# Editing a minibinder against glutathione transferase

The target is a eukaryotic glutathione transferase, from a family of enzymes that attach glutathione to reactive compounds. Its site combines a largely hydrophobic helical surface with loops bearing acidic residues.

Target sequence: MVLKLFGHPDSTCTKRAAVVLHEKNIPFEFHQIDFSKQEHKSPGFLEKQPFGQVPYLDDDGFIVYESRAIARYLAEKYADKGPALIPVDIKKKGLFEQAASVEVSNFDAFAAPAVWEKVFKPFYGLTTDEEALKKHLTSLEAKLDVYDKILGKQKYLAGDEVTLADLFHLSYGALLPAVGSNAIQDRPNVARWFNDISERPAWKAIKDGIKPISA

Starting minibinder, 93 residues: MKHLKALLKLIDELIKLFKDPSELEEVRAQVQEILDKAEGGEDEEKLREMLRKAIRQVEDVYDRKAGNSKKKRKAFANVYAAMVAMAVAGVSQ

In silico complex, binder last:
């Protein structure tokens, strides 16, 4: 049976999972959820993803949700296809998990609320809280200063090879210009790193729409 | 259709900031076409596909022409933010 990814092609979290499918050339169907019809709040959807959020993966009846969990599931199940994305050596795996936790706590924690304030609130008729937006972006800049030091000493966040921890930055990182931030490009090592991962064929295949992969 | 009309106004403000706005005028024409098709009842997903093409062009212009100008960056951000929100939440609203 072919894997089924349920999501929205423009969703940051859907893209986080989809890029792994393309990195490993894994056959899958893409099933788009219609937010305008509240499909993500339907009883059938909530049986699969109880928080009413995209994405979730259906692997022949086995359901897993949370984009970062989906990514890890795919990287381990298909460890022998494409780049590994999770190291097998226990010390390198420890550094991978460190970098993945850094992404959640030091990047996503500030990028996601900035995007909410600037991109989505106005669409819903709400007013951007400019003070909150400024605080989120100032915090993000401070964290990316630390990233710049780390990335001046190593090619990727967990070491010499790309991991899921790097790829987890792609979807929100690409949206920073939409919130008025040049924080990535203003930092030479962060810019080099982000541009490197952004040029990967897997990201290009899904950044403008989720292309399925035929079996 | 109120979001597409608001987007056209944001693009007009961005155009005013450039001596040679020709690439941004192409983006405006694409968004005008999206509006015309939306008013004609075009399929939402096809409108989304057209919008994604316009987003790619805005990204390209931003990467090459925004420079160090805070005013240009803010104007690009406003356009880009509106386009992203519509791509996710609905084009024809």
């Amino acid at each position: 049976m072919v894997l089924k990814l349920f999501g929205h092609p423009d969703s940051t979290c859907t893209k986080r999972a989809a890029v792994v499918l393309h990195e490993k050339n894994i056959p899958f169907e893409f099933h788009q959820i219609d937010f305008s019809k509240q499909e993500h709040k339907s009883p059938g959807f909530l049986e699969k993803q109880p928080f009413g959020q995209v994405p979730y993966l259906d692997d022949d009846g086995f359901i897993v949700y949370e984009s970062r969990a989906i990514a890890r599931y795919l990287a381990e199940k298909y460890a022998d296809k494409g780049p590994a994305l999770i190291p097998v050596d226990i010390k390198k795996k420890g550094l991978f998990e460190q970098a993945a936790s850094v992404e959640v706590s030091n990047f996503d924690a500030f990028a996601a609320p900035a995007v909410w304030e600037k991109v989505f609130k106005p669409f819903y008729g709400l007013t951007t809280d400019e003070e909150a937006l400024k605080k989120h972006l100032t915090s993000l800049e401070a964290k990316l200063d630390v990233y710049d030091k780390i990335l001046g000493k190593q090619k990727y966040l967990a070491g010499d090879e790309v991991t899921l921890a790097d790829l987890f930055h792609l979807s929100y990182g690409a949206l920073l210009p939409a919130v008025g931030s040049n924080a990535i490009q203003d930092r030479p090592n962060v810019a080099r790193w982000f541009n490197d991962i952004s040029e990967r064929p897997a990201w290009k295949a899904i950044k403008d729409g989720i292309k399925p992969i035929s079996a | 259709m109120k979001h597409l009309k608001a987007l056209l106004k944001l693009i007009d403000e961005l155009i005013k900031l450039f001596k040679d706005p020709s690439e941004l005028e192409e983006v405006r024409a694409q968004v005008q076409e999206i509006l015309d098709k939306a008013e004609g009842g075009e399929d939402e997903e096809k409108l989304r596909e057209m919008l994604r093409k316009a987003i790619r062009q805005v990204e390209d212009v931003y990467d090459r022409k925004a420079g160090n100008s805070k005013k240009k960056r803010k104007a690009f951000a406003n356009v880009y933010a509106a386009m992203v929100a519509m791509a996710v939440a609905g084009v024809s609203q």

All structures and outcomes here are computed, and none is measured. Each mutant is compared with the reference, the best design so far, which is initially the starting sequence.

## 1. M86->Y

M86, on binder helix 4, rests against target F123. Applied to the reference, M86->Y is predicted to strongly disfavor binding. The mutant cannot be placed reliably on the target; a rigid ring may not fit where flexible methionine does.

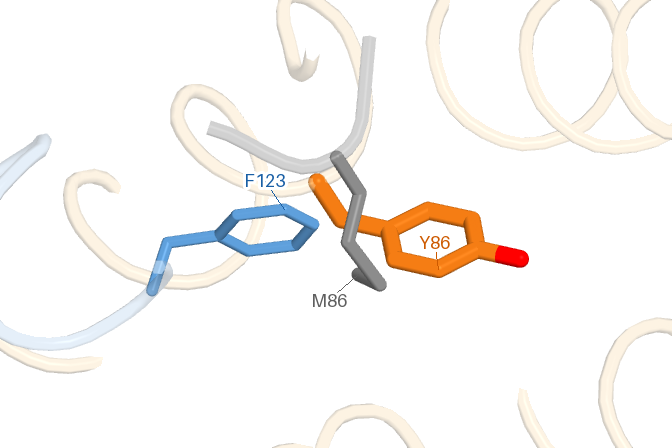
M86->Y beside target F123, with the old side chain gray, the new one orange and the target blue. The close-ups each come from a single predicted structure, whose polar contacts are dashed; the discussion ignores those that don't recur across predictions.

## 2. K74->E and F76->Y

Neither helix 4 residue touches the target consistently. With both edits, the modelled complex seems more tightly bound, and this mutant becomes the reference. Y76 now meets target P177, while binder Y62 loses that contact. The tyrosine may help, but its effect cannot be separated from the charge reversal.

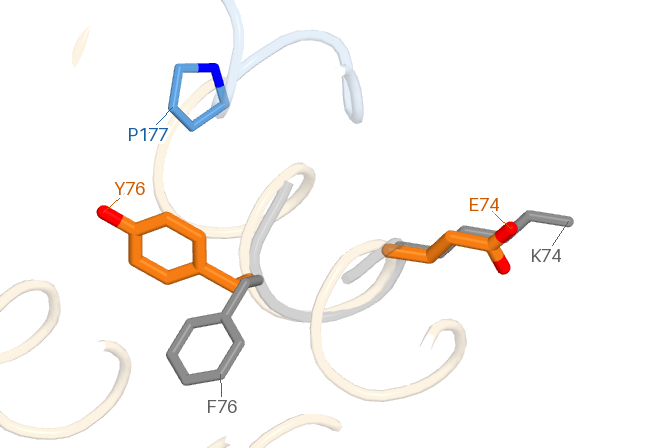
F76->Y and K74->E, with target P177.

## 3. H3->K and V88->I

H3, on helix 1, contacts target F123 and hydrogen-bonds to its backbone. V88, on helix 4, touches target D10, F35 and F120 and makes a backbone hydrogen bond to target H8. In the presence of these edits, predicted binding appears greatly diminished. K3 preserves its contacts and binder R73 gains a hydrogen bond to target G180, but I88 loses the H8 bond. Extra bulk may shift the helix, though neither edit is isolated.

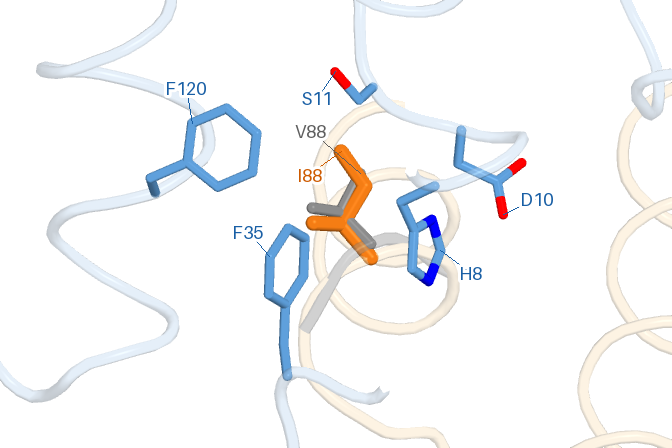
V88->I among target H8, D10, F35 and F120.

## 4. Y80->W and A87->F

On helix 4, Y80 lies against target P177 and A178 and hydrogen-bonds to the A174 backbone; A87 touches target D10. Applied to the reference, the pair heavily disfavors computed binding. No dependable arrangement emerges, perhaps because one or both larger side chains crowd the interface.

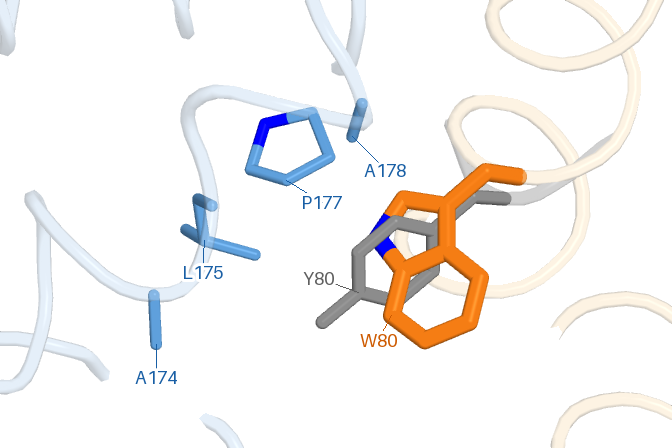
Y80->W near target A174, L175, P177 and A178.

## 5. Y76->F and Y80->E

Both tyrosines touch target P177, and Y80 also engages target A174 and A178. With these edits, the predicted complex seems more loosely bound. F76 has no lasting contact and E80 retains only target A178, although binder Y62 returns to P177. A carboxylate probably suits this nonpolar patch poorly, but reversing the earlier edit may also matter.

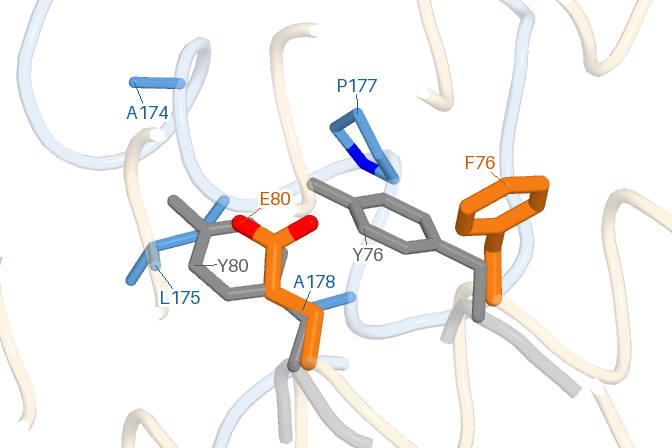
Y80->E and Y76->F near target A174, P177 and A178.

## 6. A87->L

Binder A87 touches target D10. In the presence of A87->L, modelled binding appears enhanced, and the edit joins the reference. L87 has the same partner, so no new contact explains the gain; leucine may simply bury more surface.

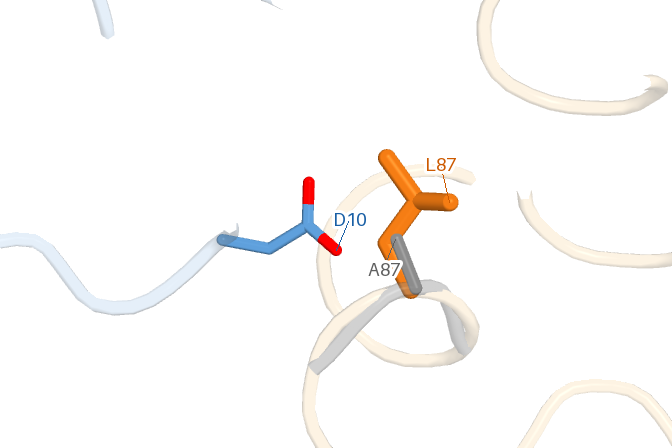
A87->L beside target D10.

## 7. R48->F and A85->T

R48, on helix 3, leans on target H8, while A85, on helix 4, nestles among target V119, F120 and F123. Applied to the reference, these edits are expected to sharply disfavor binding. The binder's placement becomes uncertain. Branched threonine may fit poorly in alanine's space, although losing the arginine could also be responsible.

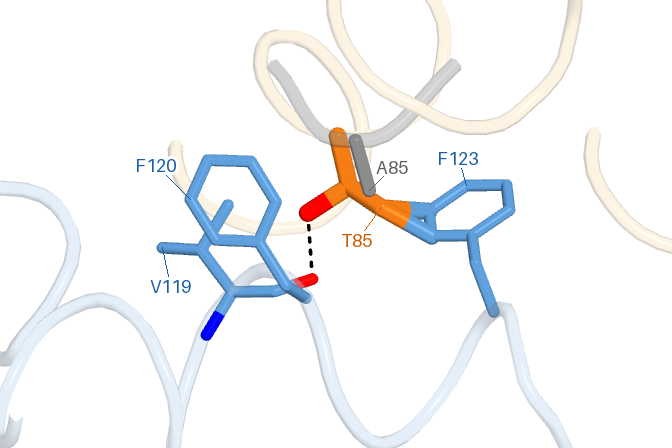
A85->T among target V119, F120 and F123.

## 8. A81->M

A81, on helix 4, sits against target V119 and A178. With A81->M, the computed complex seems far more loosely bound. No reliable geometry remains, suggesting that the helix approaches too closely here to accommodate a long side chain.

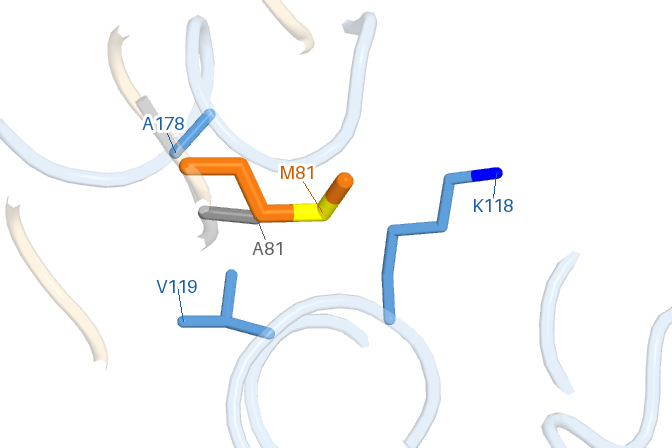
A81->M near target K118, V119 and A178.

## 9. R73->Y and N78->D

On helix 4, R73 touches target G180 and N78 hydrogen-bonds to target K118. In the presence of both edits, predicted binding appears much diminished. Yet Y73 contacts target G180, S181 and N182 and hydrogen-bonds to their backbone, while D78 forms a salt bridge with K118. Binder A77 loses target A178, so the new interactions may come at the expense of the helix's seating.

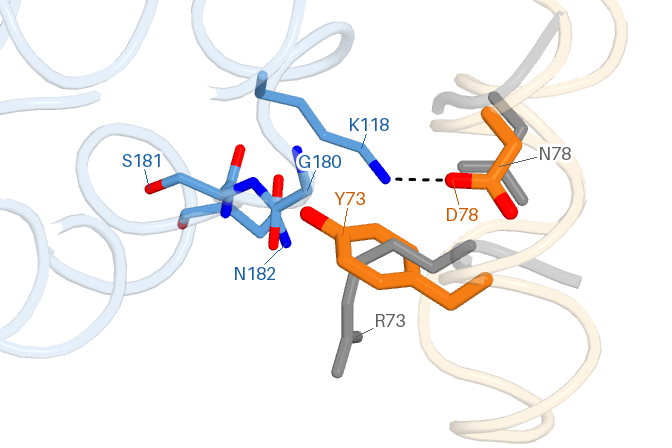
R73->Y and N78->D with target K118, G180, S181 and N182.

## 10. N78->D and A85->Y

Binder N78 hydrogen-bonds to target K118, and A85 meets target V119, F120 and F123. Applied to the reference, this combination is predicted to disfavor binding. The salt bridge forms again, but Y85 lies against target P122 and F123. Despite gains elsewhere, binder H3 loses target F123 and binder Y80 loses its hydrogen bond. The ring plausibly displaces its neighbors, though D78 may share the blame.

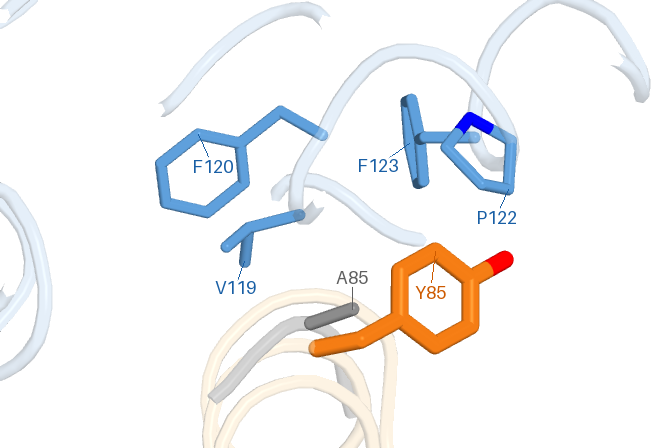
A85->Y near target V119, F120, P122 and F123.

## 11. M1->G

M1, in the binder's opening loop, has no persistent target partner. With M1->G, the modelled complex seems about as tightly bound, and the reference stands. Glycine also finds no partner, probably because this end lies outside the interface.

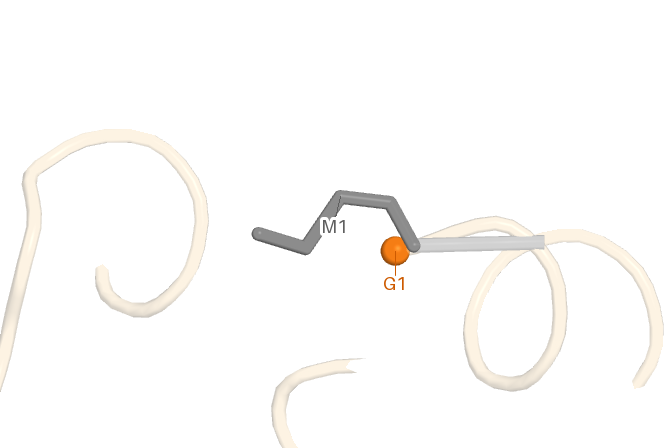
M1->G, with no target residue close enough to draw.

## 12. H3->W

Binder H3 both rests on target F123 and hydrogen-bonds to its backbone. In the presence of H3->W, computed binding appears diminished. W3 keeps the packing without the bond, and binder Y80, A85 and A89 also lose contacts. The larger ring may disturb the fit of helix 4.

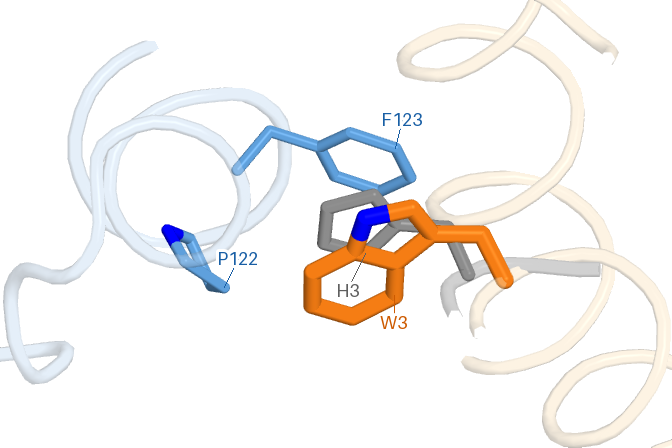
H3->W beside target P122 and F123.

## 13. Y80->H and A85->L

Binder Y80 engages target A174, P177 and A178, while A85 faces target V119, F120 and F123. Applied to the reference, the edits are expected to disfavor binding. H80 retains only A178, L85 shifts to target P122 and F123, and binder H3 and M86 lose F123. The resemblance to mutant 10 suggests crowding at position 85, without isolating it.

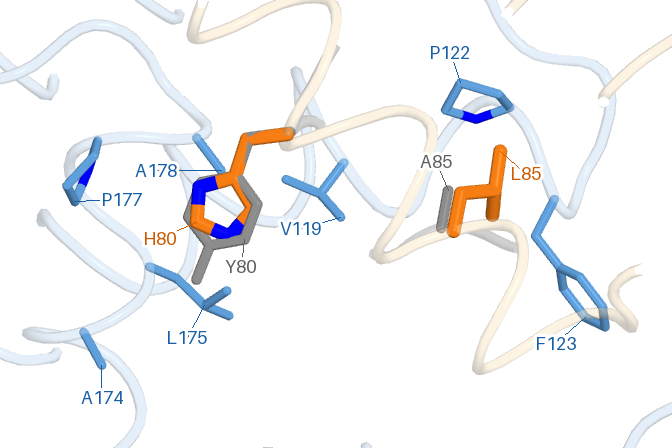
Y80->H and A85->L with target V119, P122, F123, P177 and A178.

## 14. A89->M

A89, on helix 4, touches target F123 and Y124. With A89->M, the predicted complex seems about as tightly bound, and the edit is not kept. M89 additionally reaches target F120, but binder A85 loses that residue and binder H3 loses its hydrogen bond. These changes may cancel.

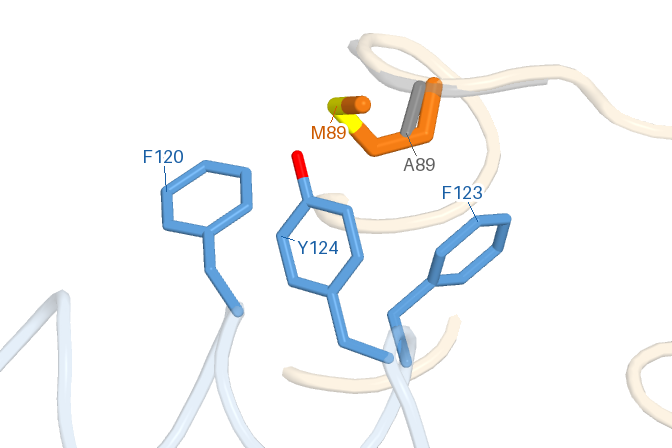
A89->M among target F120, F123 and Y124.

## 15. Y80->L and A89->G

Binder Y80 contacts target A174, P177 and A178, and A89 contacts target F123 and Y124. In the presence of these edits, modelled binding appears enhanced, and both enter the reference. L80 holds P177 and A178 without the A174 hydrogen bond, while G89 only grazes target S36, F123 and Y124. Binder R52 gains a hydrogen bond to the target D208 backbone and binder A81 reaches target K118, though A85 loses target F120. Smaller side chains may let the binder settle differently, but neither edit can be credited alone.

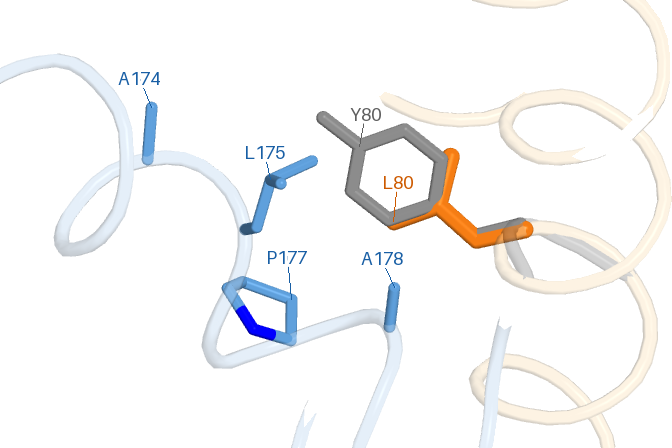
Y80->L near target A174, L175, P177 and A178.

## What the target wants from a binder

The best design carries K74->E, F76->Y, Y80->L, A87->L and A89->G. It is predicted to bind far better than the start, with a confidently modelled interface.

Final sequence: MKHLKALLKLIDELIKLFKDPSELEEVRAQVQEILDKAEGGEDEEKLREMLRKAIRQVEDVYDRKAGNSKKKREAYANVLAAMVAMLVGGVSQ

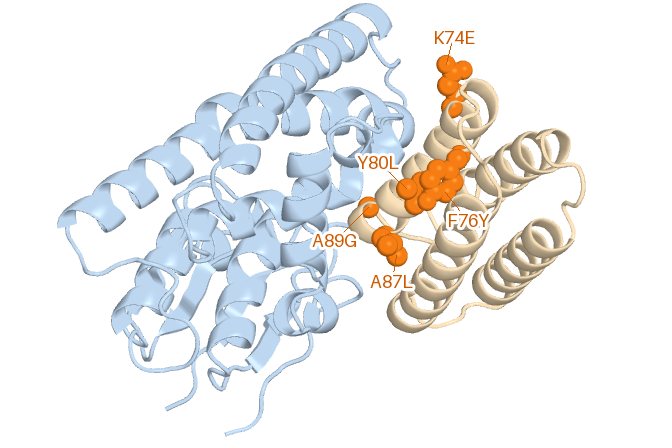
The final complex, with the target pale blue, the binder pale orange and side chains that differ from the start as orange spheres.

The predictions favor a mostly nonpolar helix 4 lying close against the target. Alanine suits binder positions 81 and 85, beside target V119. Moderately sized hydrophobic residues surround them: L80 on target P177 and A178, V84 on target V119 and L175, M86 on target F123, L87 on target D10, and V88 on target F35 and F120.

The favored design also keeps hydrogen bonds from binder H3 to target F123 and binder N78 to target K118. Binder R52 and R56, never edited, form salt bridges with target D10 and D208.

The predictions argue against methionine at binder position 81, tyrosine at 86 and tryptophan at 3. Less certainly, because the edits come in pairs, they discourage enlarging A85 or placing glutamate, histidine or tryptophan at 80. Overall, they favor preserving the helix's close fit over merely adding contacts.